# Designing a minibinder against an Arsenophonus replication initiation protein

The target is a replication initiation protein from Arsenophonus, possibly just one domain of it. Its site is a largely hydrophobic helical surface bordered by strands and loops.

Target sequence: MSNSEPWQDENKKLIVQSNDLITARYDLDIDGFRALTLFLSKVNQRLENPGWVSFTAHEFQVTFDINKKNVWRCMKKAVTSLSKSQITFHVINGKKESFTVLNWLSGYKYQKIEGRGTGLKLRLNPDLDPFLFNIKHN

Starting binder, 67 residues: SEEKKRRAKKIAEKMRKLNDEERQKVLEEVAKFEEPKEELVNIMIAAIRLGDEKLGKFVFPYYIALR

The two are predicted to dock like this:
Amino acid sequence: MSNSEPWQDENKKLIVQSNDLITARYDLDIDGFRALTLFLSKVNQRLENPGWVSFTAHEFQVTFDINKKNVWRCMKKAVTSLSKSQITFHVINGKKESFTVLNWLSGYKYQKIEGRGTGLKLRLNPDLDPFLFNIKHN
Amino acid sequence: SEEKKRRAKKIAEKMRKLNDEERQKVLEEVAKFEEPKEELVNIMIAAIRLGDEKLGKFVFPYYIALR
Repeated sequence: MSNSEPWQDENKKLIVQSNDLITARYDLDIDGFRALTLFLSKVNQRLENPGWVSFTAHEFQVTFDINKKNVWRCMKKAVTSLSKSQITFHVINGKKESFTVLNWLSGYKYQKIEGRGTGLKLRLNPDLDPFLFNIKHN
Repeated sequence: SEEKKRRAKKIAEKMRKLNDEERQKVLEEVAKFEEPKEELVNIMIAAIRLGDEKLGKFVFPYYIALR
């Protein structure tokens, strides 16, 4: 069965932006995807990249319905998985093409928050902005 | 918010039963929602909760492309 999109690989997705044809390849496991989606739940892509975004263990637990005994371990797995993962953008503009390989995270940190226990802060790599955020462009 | 999360879960459950072309049409309708970016994230989270990594990865490009 033919696919209406130009890609056939399971890890390859077409992203169309303005005058460029851009495909993105990434291989996130479920743990990394948890961290990514939680981050995205706290941002508005039509605004500026917020930089550091904070989460509590409670937010992680409730969002993904995780057993209380396992929350911290699962948070660490999620962050560690995302921190080791990359995304590749393949940009085609006429006869020119380029590949950009970026880490998802520029950083993460664990932080004790007074009255709230240990929290987690993530920062998506700001070099992702041209591909993921449409801030004052187009 | 609980209503929006229940809606996203129902959409994710529906999409699991659909082929890629049908899923694309569902996402085109989601794009017409008042807060489509929020809904797409909620759908991806619902897919993760259902253990459907492929569905989540199907939705992500649409989230990125939506302006």

The binder meets the site with its third and fourth helices. All structures and binding effects here come from computation, not measurement. Each mutant is compared with the baseline, the best design up to that point, initially the starting binder.

## 1. Met44Tyr/Lys57Ala

Met44Tyr/Lys57Ala produces much weaker predicted binding. Tyr44 keeps methionine's contacts with target Phe33 and Thr37 and adds hydrogen bonds, but Ala57 loses those to target Tyr26 and Leu28. The binder moves, pulling its Val41 off the target. Either crowding at 44 or lost anchoring at 57 could be responsible.

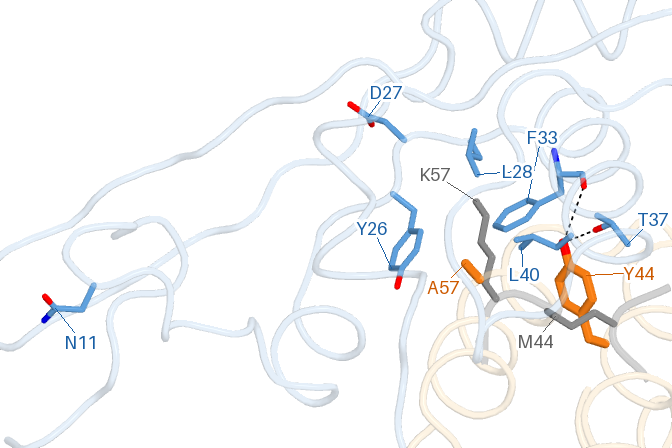
Met44Tyr/Lys57Ala near target Tyr26, Leu28, Phe33 and Thr37, with old side chains gray, new ones orange and target residues blue. In every panel, a dashed line is a polar contact in that particular model; the description keeps to bonds found in a majority of the models.

## 2. Arg49Glu/Lys57Glu

Compared with the baseline, Arg49Glu/Lys57Glu is predicted to reduce affinity sharply. Arg49 in helix 3 and Lys57 in helix 4 hydrogen-bond to the target backbone, at Val62/Thr63 and Leu28 respectively. Both lose these bonds, plausibly because glutamate's side chain cannot donate to backbone carbonyls.

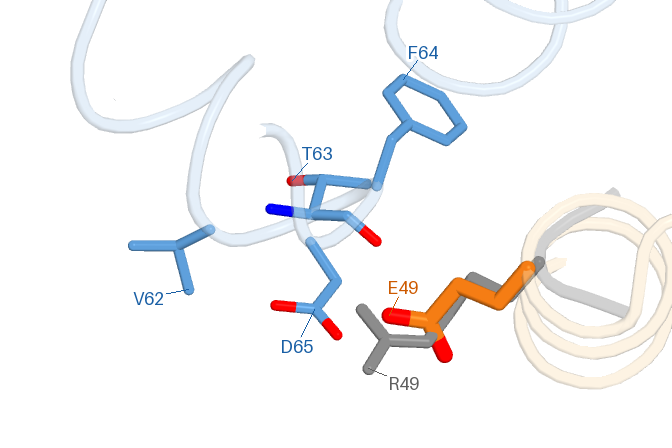
Arg49Glu beside target Val62, Thr63, Phe64 and Asp65.

## 3. Pro61Trp/Tyr63Ser

The computed effect of Pro61Trp/Tyr63Ser on binding is neutral. Where proline only grazes target Tyr26, tryptophan lies against it and Lys13, Ala24 and Arg25. Ser63 gives up tyrosine's contact with target Leu40, so gain and loss may cancel in the repositioned complex.

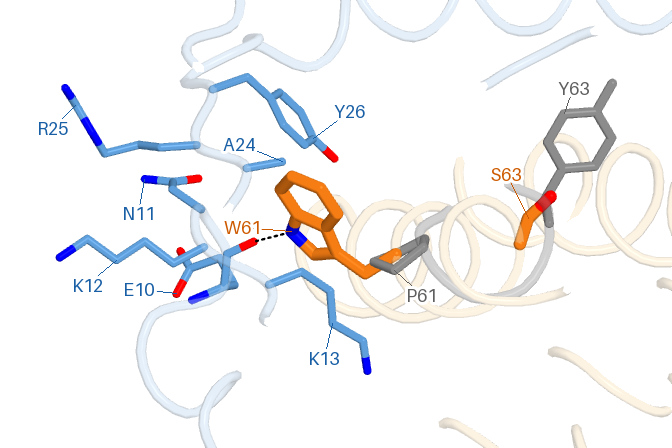
Pro61Trp/Tyr63Ser with target Lys13, Ala24, Arg25 and Tyr26.

## 4. Val41Ile/Ile48Val

In the modelling, Val41Ile/Ile48Val appears to compromise binding. Ile41 keeps valine's partners, target Leu40 and Ser41. Val48 stays among target Ile30, Phe33, Arg34 and Phe64 but no longer reaches Thr37, suggesting an underfilled pocket, though the changes aren't separated.

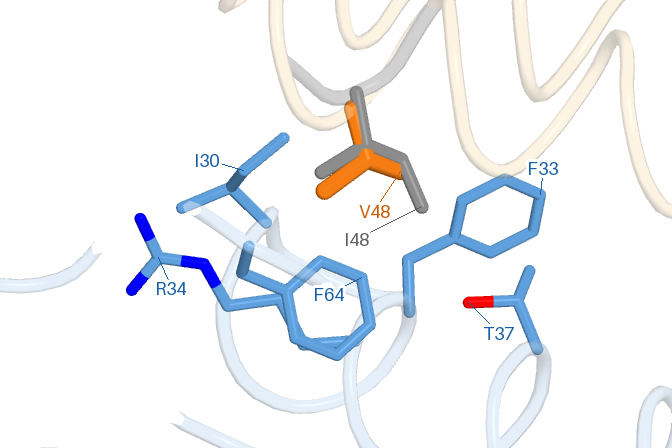
Ile48Val among target Ile30, Phe33, Arg34, Thr37 and Phe64.

## 5. Pro36Asp/Leu66Gln

The predicted consequence of Pro36Asp/Leu66Gln is weakened binding. Neither original residue holds the target consistently. Asp36, in helix 3, doesn't either, and Gln66 in the tail only skims target Gln17, Pro130 and nearby residues. The contacts don't explain the decline.

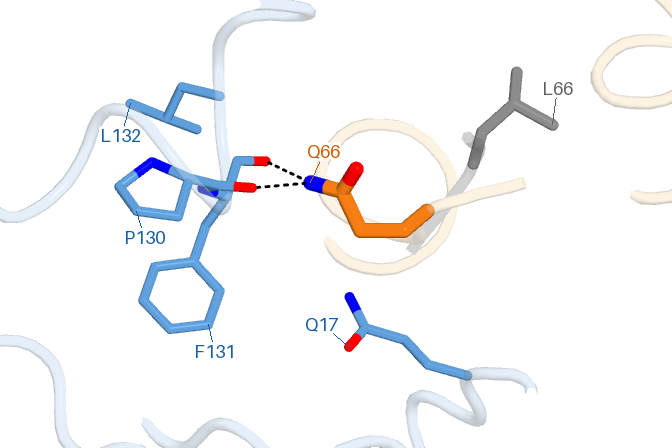
Leu66Gln near target Gln17 and Pro130, with the old binder overlaid on the new pose.

## 6. Arg49Lys/Ile64Leu

Arg49Lys/Ile64Leu leaves predicted binding essentially unaltered. Lys49 drops arginine's backbone hydrogen bonds but lies against target Phe64 and Asp65, where its positive charge may compensate. Leu64 exchanges glancing contact with target Phe131 and Leu132 for packing against Ile15.

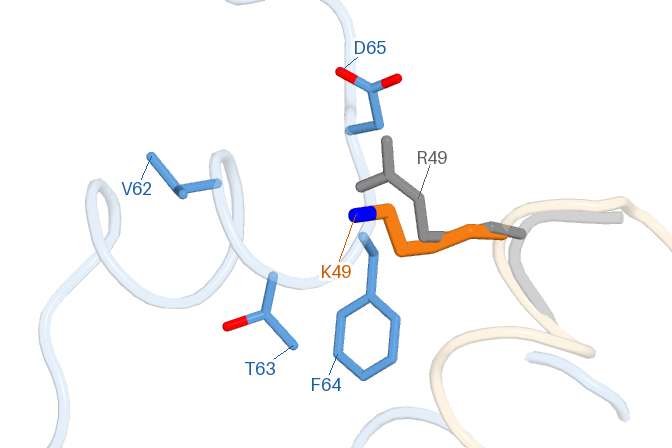
Arg49Lys beside target Val62, Thr63, Phe64 and Asp65.

## 7. Pro61Phe/Tyr63Val

Against the baseline, Pro61Phe/Tyr63Val is predicted to reduce affinity greatly. Phe61 reaches target Asn11, Lys12, Lys13 and Tyr26, Val63 loses target Leu40, and the binder resettles. Mutant 3 makes a similar trade harmlessly, so the contacts leave this gap unexplained. Valine's poor helix propensity might contribute.

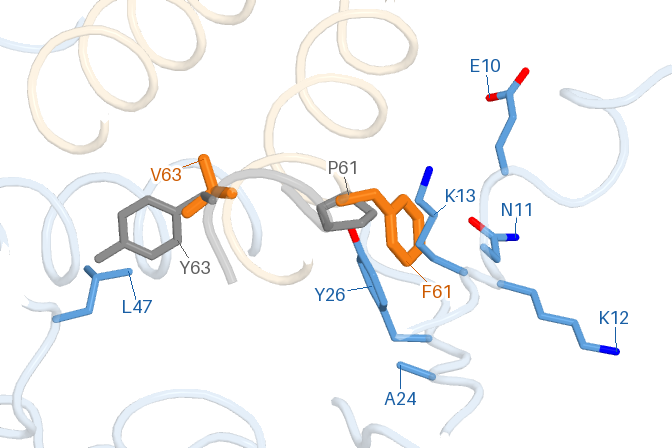
Pro61Phe/Tyr63Val with target Asn11, Lys12, Lys13 and Tyr26.

## 8. Lys37Ser/Arg67Lys

The modelled effect of Lys37Ser/Arg67Lys is neutral. Ser37 retains lysine's contact with target Gln45. The terminal Lys67, replacing a loosely engaged arginine, touches target Phe131 and hydrogen-bonds to the Pro130 backbone as the binder shifts. An exposed, mobile tail probably gains little from such a bond.

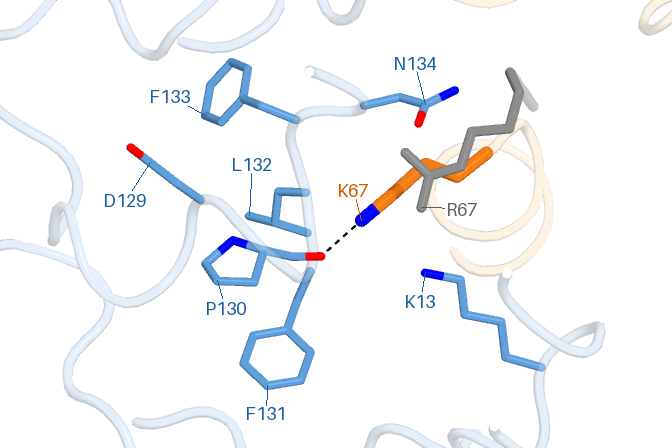
Arg67Lys near target Pro130, Phe131 and Asn134.

## 9. Ile45Ala/Ala65Val

By the calculation, Ile45Ala/Ala65Val appears to compromise binding. Ile45 in helix 3 nestles against target Thr37, Thr63 and Phe64, which alanine hardly reaches. Binder Met44 and Arg49 also lose contacts. Position 65 stays off the target, making lost hydrophobic bulk at 45 the likelier cause.

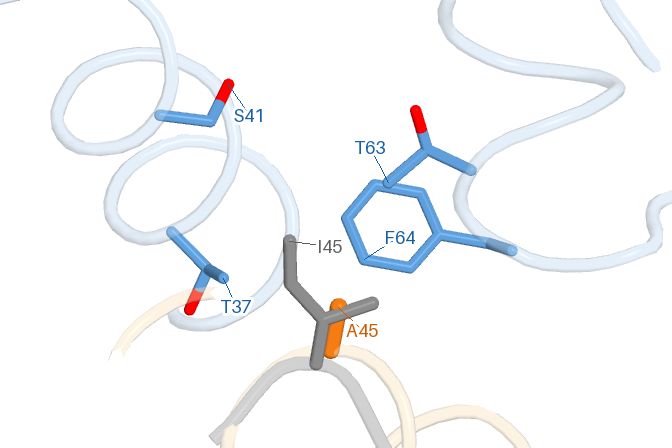
Ile45Ala facing target Thr37, Thr63 and Phe64.

## 10. Arg49Tyr/Phe60Trp

Arg49Tyr/Phe60Trp has the predicted consequence of greatly weakened binding. Tyr49 sits by target Phe64 and Asp65 with neither arginine's charge nor its backbone bonds. Trp60 keeps target Tyr26, Phe33, Leu36 and Trp104 and adds Leu40, but the binder moves and its Ile45 leaves target Phe64. The larger ring may overfill its pocket.

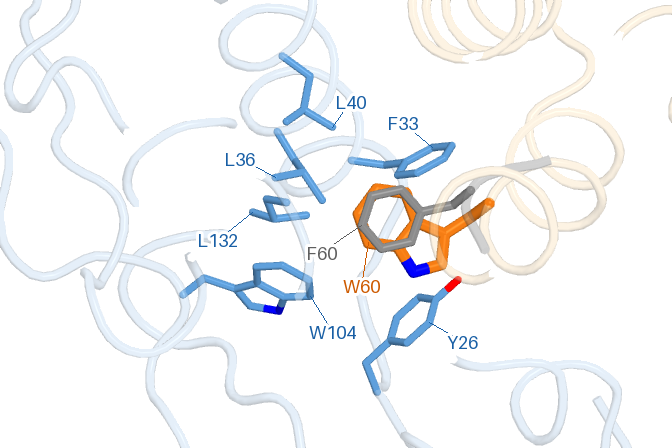
Phe60Trp among target Tyr26, Phe33, Leu36, Leu40 and Trp104.

## 11. Pro36Gln/Ile45Asn

What Pro36Gln/Ile45Asn produces is far weaker computed binding. Position 36 remains unengaged, while Asn45 keeps only faint contact with target Thr37, probably because a short polar amide suits this greasy patch poorly. The displaced binder also brings like charges together: its Lys37 near target Arg46, and its Glu53 near target Asp29.

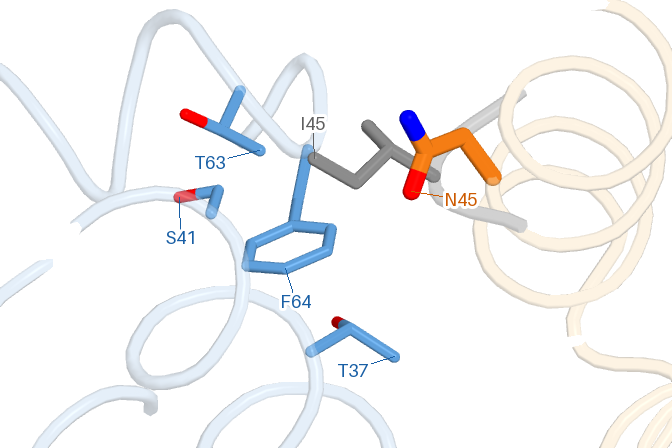
Ile45Asn facing target Thr37, Thr63 and Phe64.

## 12. Lys37Tyr/Tyr62Phe

Compared with the baseline, Lys37Tyr/Tyr62Phe is predicted to enhance affinity. Tyr37 keeps target Gln45 and extends to the loop residues Ile135 and His137. The binder adjusts, and its Arg67 engages target Phe131 and Ile135. Position 62 makes no lasting contact either way, so the broad ring at 37 is the likelier contributor. Both changes enter the baseline.

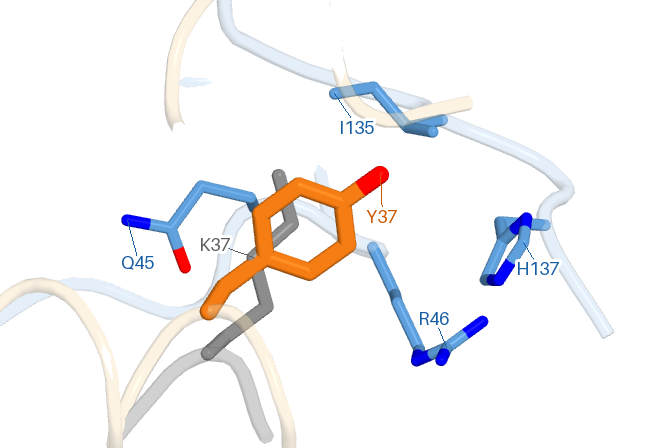
Lys37Tyr beside target Gln45, Ile135 and His137.

## 13. Lys57Gln/Leu66Asn

The predicted effect of Lys57Gln/Leu66Asn is negative. Gln57 preserves the hydrogen bond to the target's Leu28 backbone and bonds to Tyr26 through its own backbone. Asn66 loses light contact with target Ile135 and His137, and binder Ile45 slips off target Thr37. Losing lysine's charge may matter, but the cause is unclear.

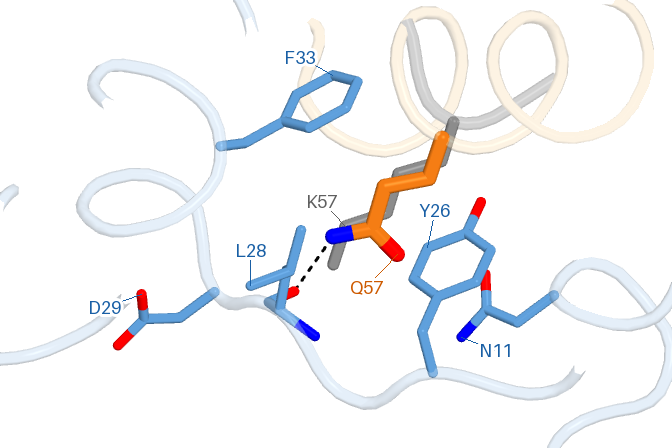
Lys57Gln near target Tyr26, Leu28 and Asp29.

## 14. Phe60Leu/Pro61Asn

In the modelling, Phe60Leu/Pro61Asn appears to boost binding. Leu60 gives up target Trp104 but keeps Tyr26, Phe33 and Leu36. Asn61 trades proline's contact with target Lys13 for packing and a hydrogen bond with Tyr26. The smaller side chain and the removal of a helix proline may seat helix 4 better. Both changes are carried forward.

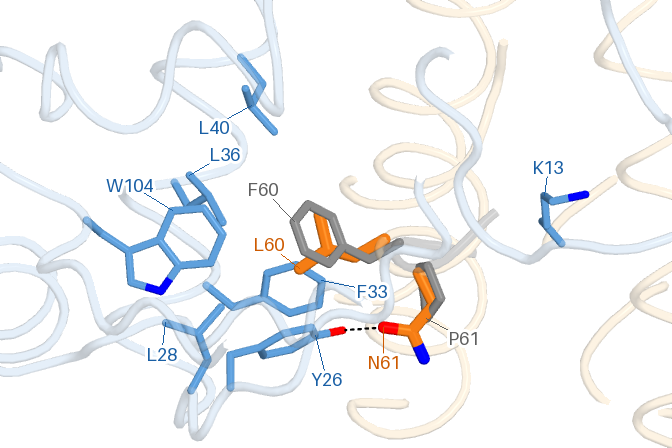
Phe60Leu/Pro61Asn near target Tyr26, Phe33, Leu36 and Trp104.

## 15. Pro36Thr/Tyr63Ile

The expected consequence of Pro36Thr/Tyr63Ile is weakened binding. Thr36 loses the contact proline now makes with target His137. Ile63 abandons target Leu40 and Gln45 and merely brushes Ile135. Binder Met44 and Ile45 lose their aromatic partners too, suggesting that these edge changes loosen the centre.

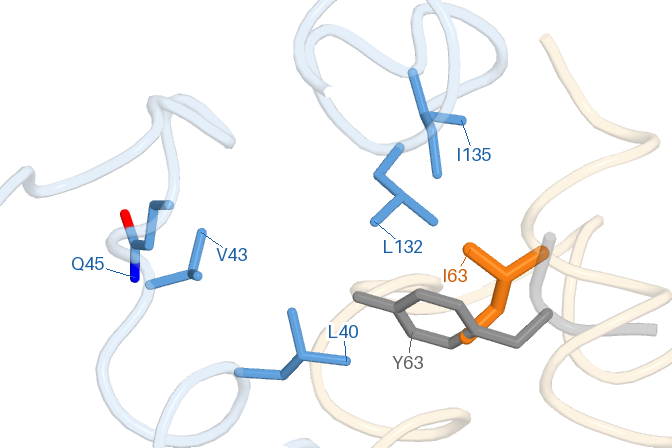
Tyr63Ile near target Leu40, Gln45 and Ile135.

## 16. Val41Thr/Arg49Lys

Val41Thr/Arg49Lys yields essentially unaltered predicted binding. Threonine, shaped like valine, keeps target Leu40 and Ser41. Lys49 stays on target Phe64 and replaces the backbone hydrogen bonds with a salt bridge to target Asp65. As in mutant 6, either basic residue seems acceptable.

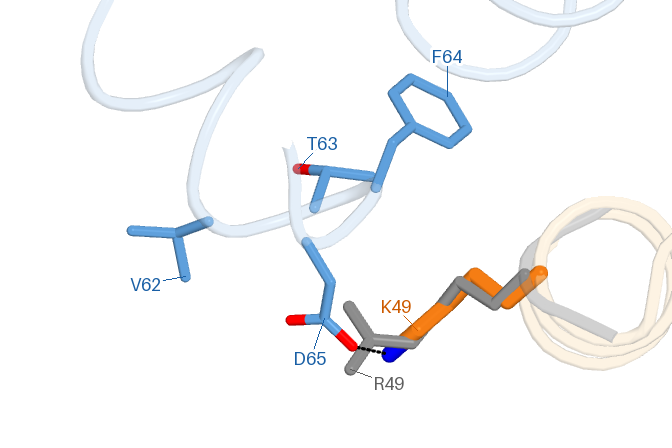
Arg49Lys with target Val62, Thr63, Phe64 and Asp65.

## 17. Ile48Leu/Tyr63Glu

Relative to the baseline, Ile48Leu/Tyr63Glu is predicted to preserve affinity. Leu48 matches isoleucine's size and keeps all its partners, including target Thr37. Glu63 gives up packing against target Leu40 and Gln45 but hydrogen-bonds to the latter, so this position apparently needn't be aromatic.

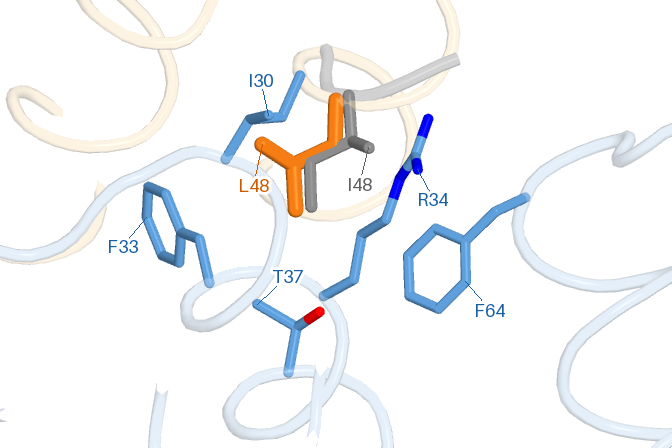
Ile48Leu among target Ile30, Phe33, Arg34, Thr37 and Phe64.

## 18. Ala47Leu/Ala65Gln

The computed effect of Ala47Leu/Ala65Gln is neutral. Neither alanine engages the target, nor does Leu47. Gln65 reaches the backbone of target Ile22, but a peripheral hydrogen bond may only replace one with water.

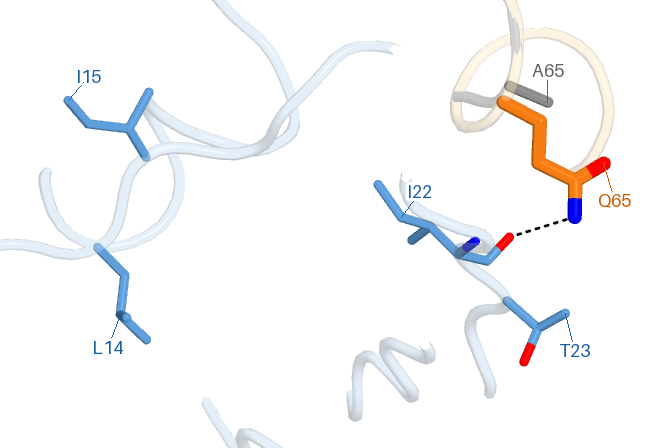
Ala65Gln near target Ile22 and Thr23.

## 19. Lys32Trp/Ile48Tyr

By the calculation, Lys32Trp/Ile48Tyr appears to compromise binding severely. Position 32, in helix 2, stays clear of the target. Tyr48 hydrogen-bonds to target Arg34 but loses Phe33 and Thr37. The binder is displaced, and its Ile45 and Arg49 leave target Phe64, suggesting the ring is too large for the pocket.

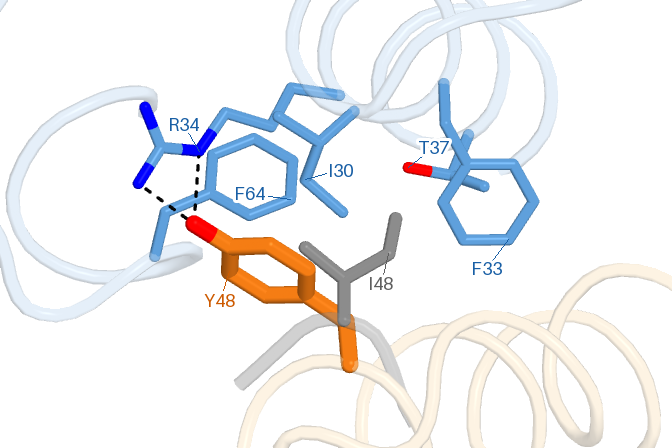
Ile48Tyr among target Ile30, Phe33, Arg34, Thr37 and Phe64.

## What this target wants

The best design is mutant 14, carrying Lys37Tyr/Phe60Leu/Pro61Asn/Tyr62Phe. It is predicted to bind better than the starting design, with a confidently modelled interface.

Final sequence: SEEKKRRAKKIAEKMRKLNDEERQKVLEEVAKFEEPYEELVNIMIAAIRLGDEKLGKFVLNFYIALR

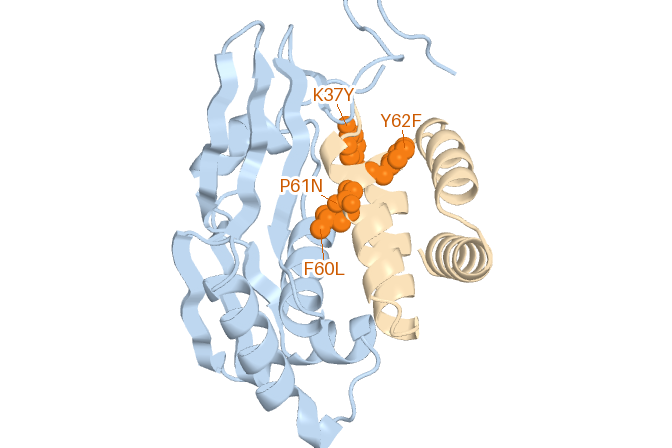
The final complex, with the target pale blue, the binder pale orange and side chains that differ from the start as orange spheres.

Since the changes come in pairs, preferences at single positions are inferences. The predictions favor a medium-sized aliphatic core on the binder: Met44, Ile45, isoleucine or leucine at 48, and Leu60, covering the target surface around Phe33, Thr37 and Phe64. Valine or threonine suits binder position 41.

Around that core, they favor arginine or lysine at 49 and lysine at 57, close to target backbone groups and acidic residues. Tyr37 beside target Gln45 and Asn61 against target Tyr26 complete the preferred rim. Binder Pro36 and Leu66, both touching target His137 in the final model, are best retained.

The substitutions to avoid, on these predictions, are bulky rings at 44, 48 or 60, smaller or polar residues at 45, valine at 48, and loss of positive charge at 49 or 57. Position 63 tolerates serine or glutamate, whereas mutants with valine or isoleucine there fare worse. An extra hydrogen bond seems a poor trade for disturbing the core's fit.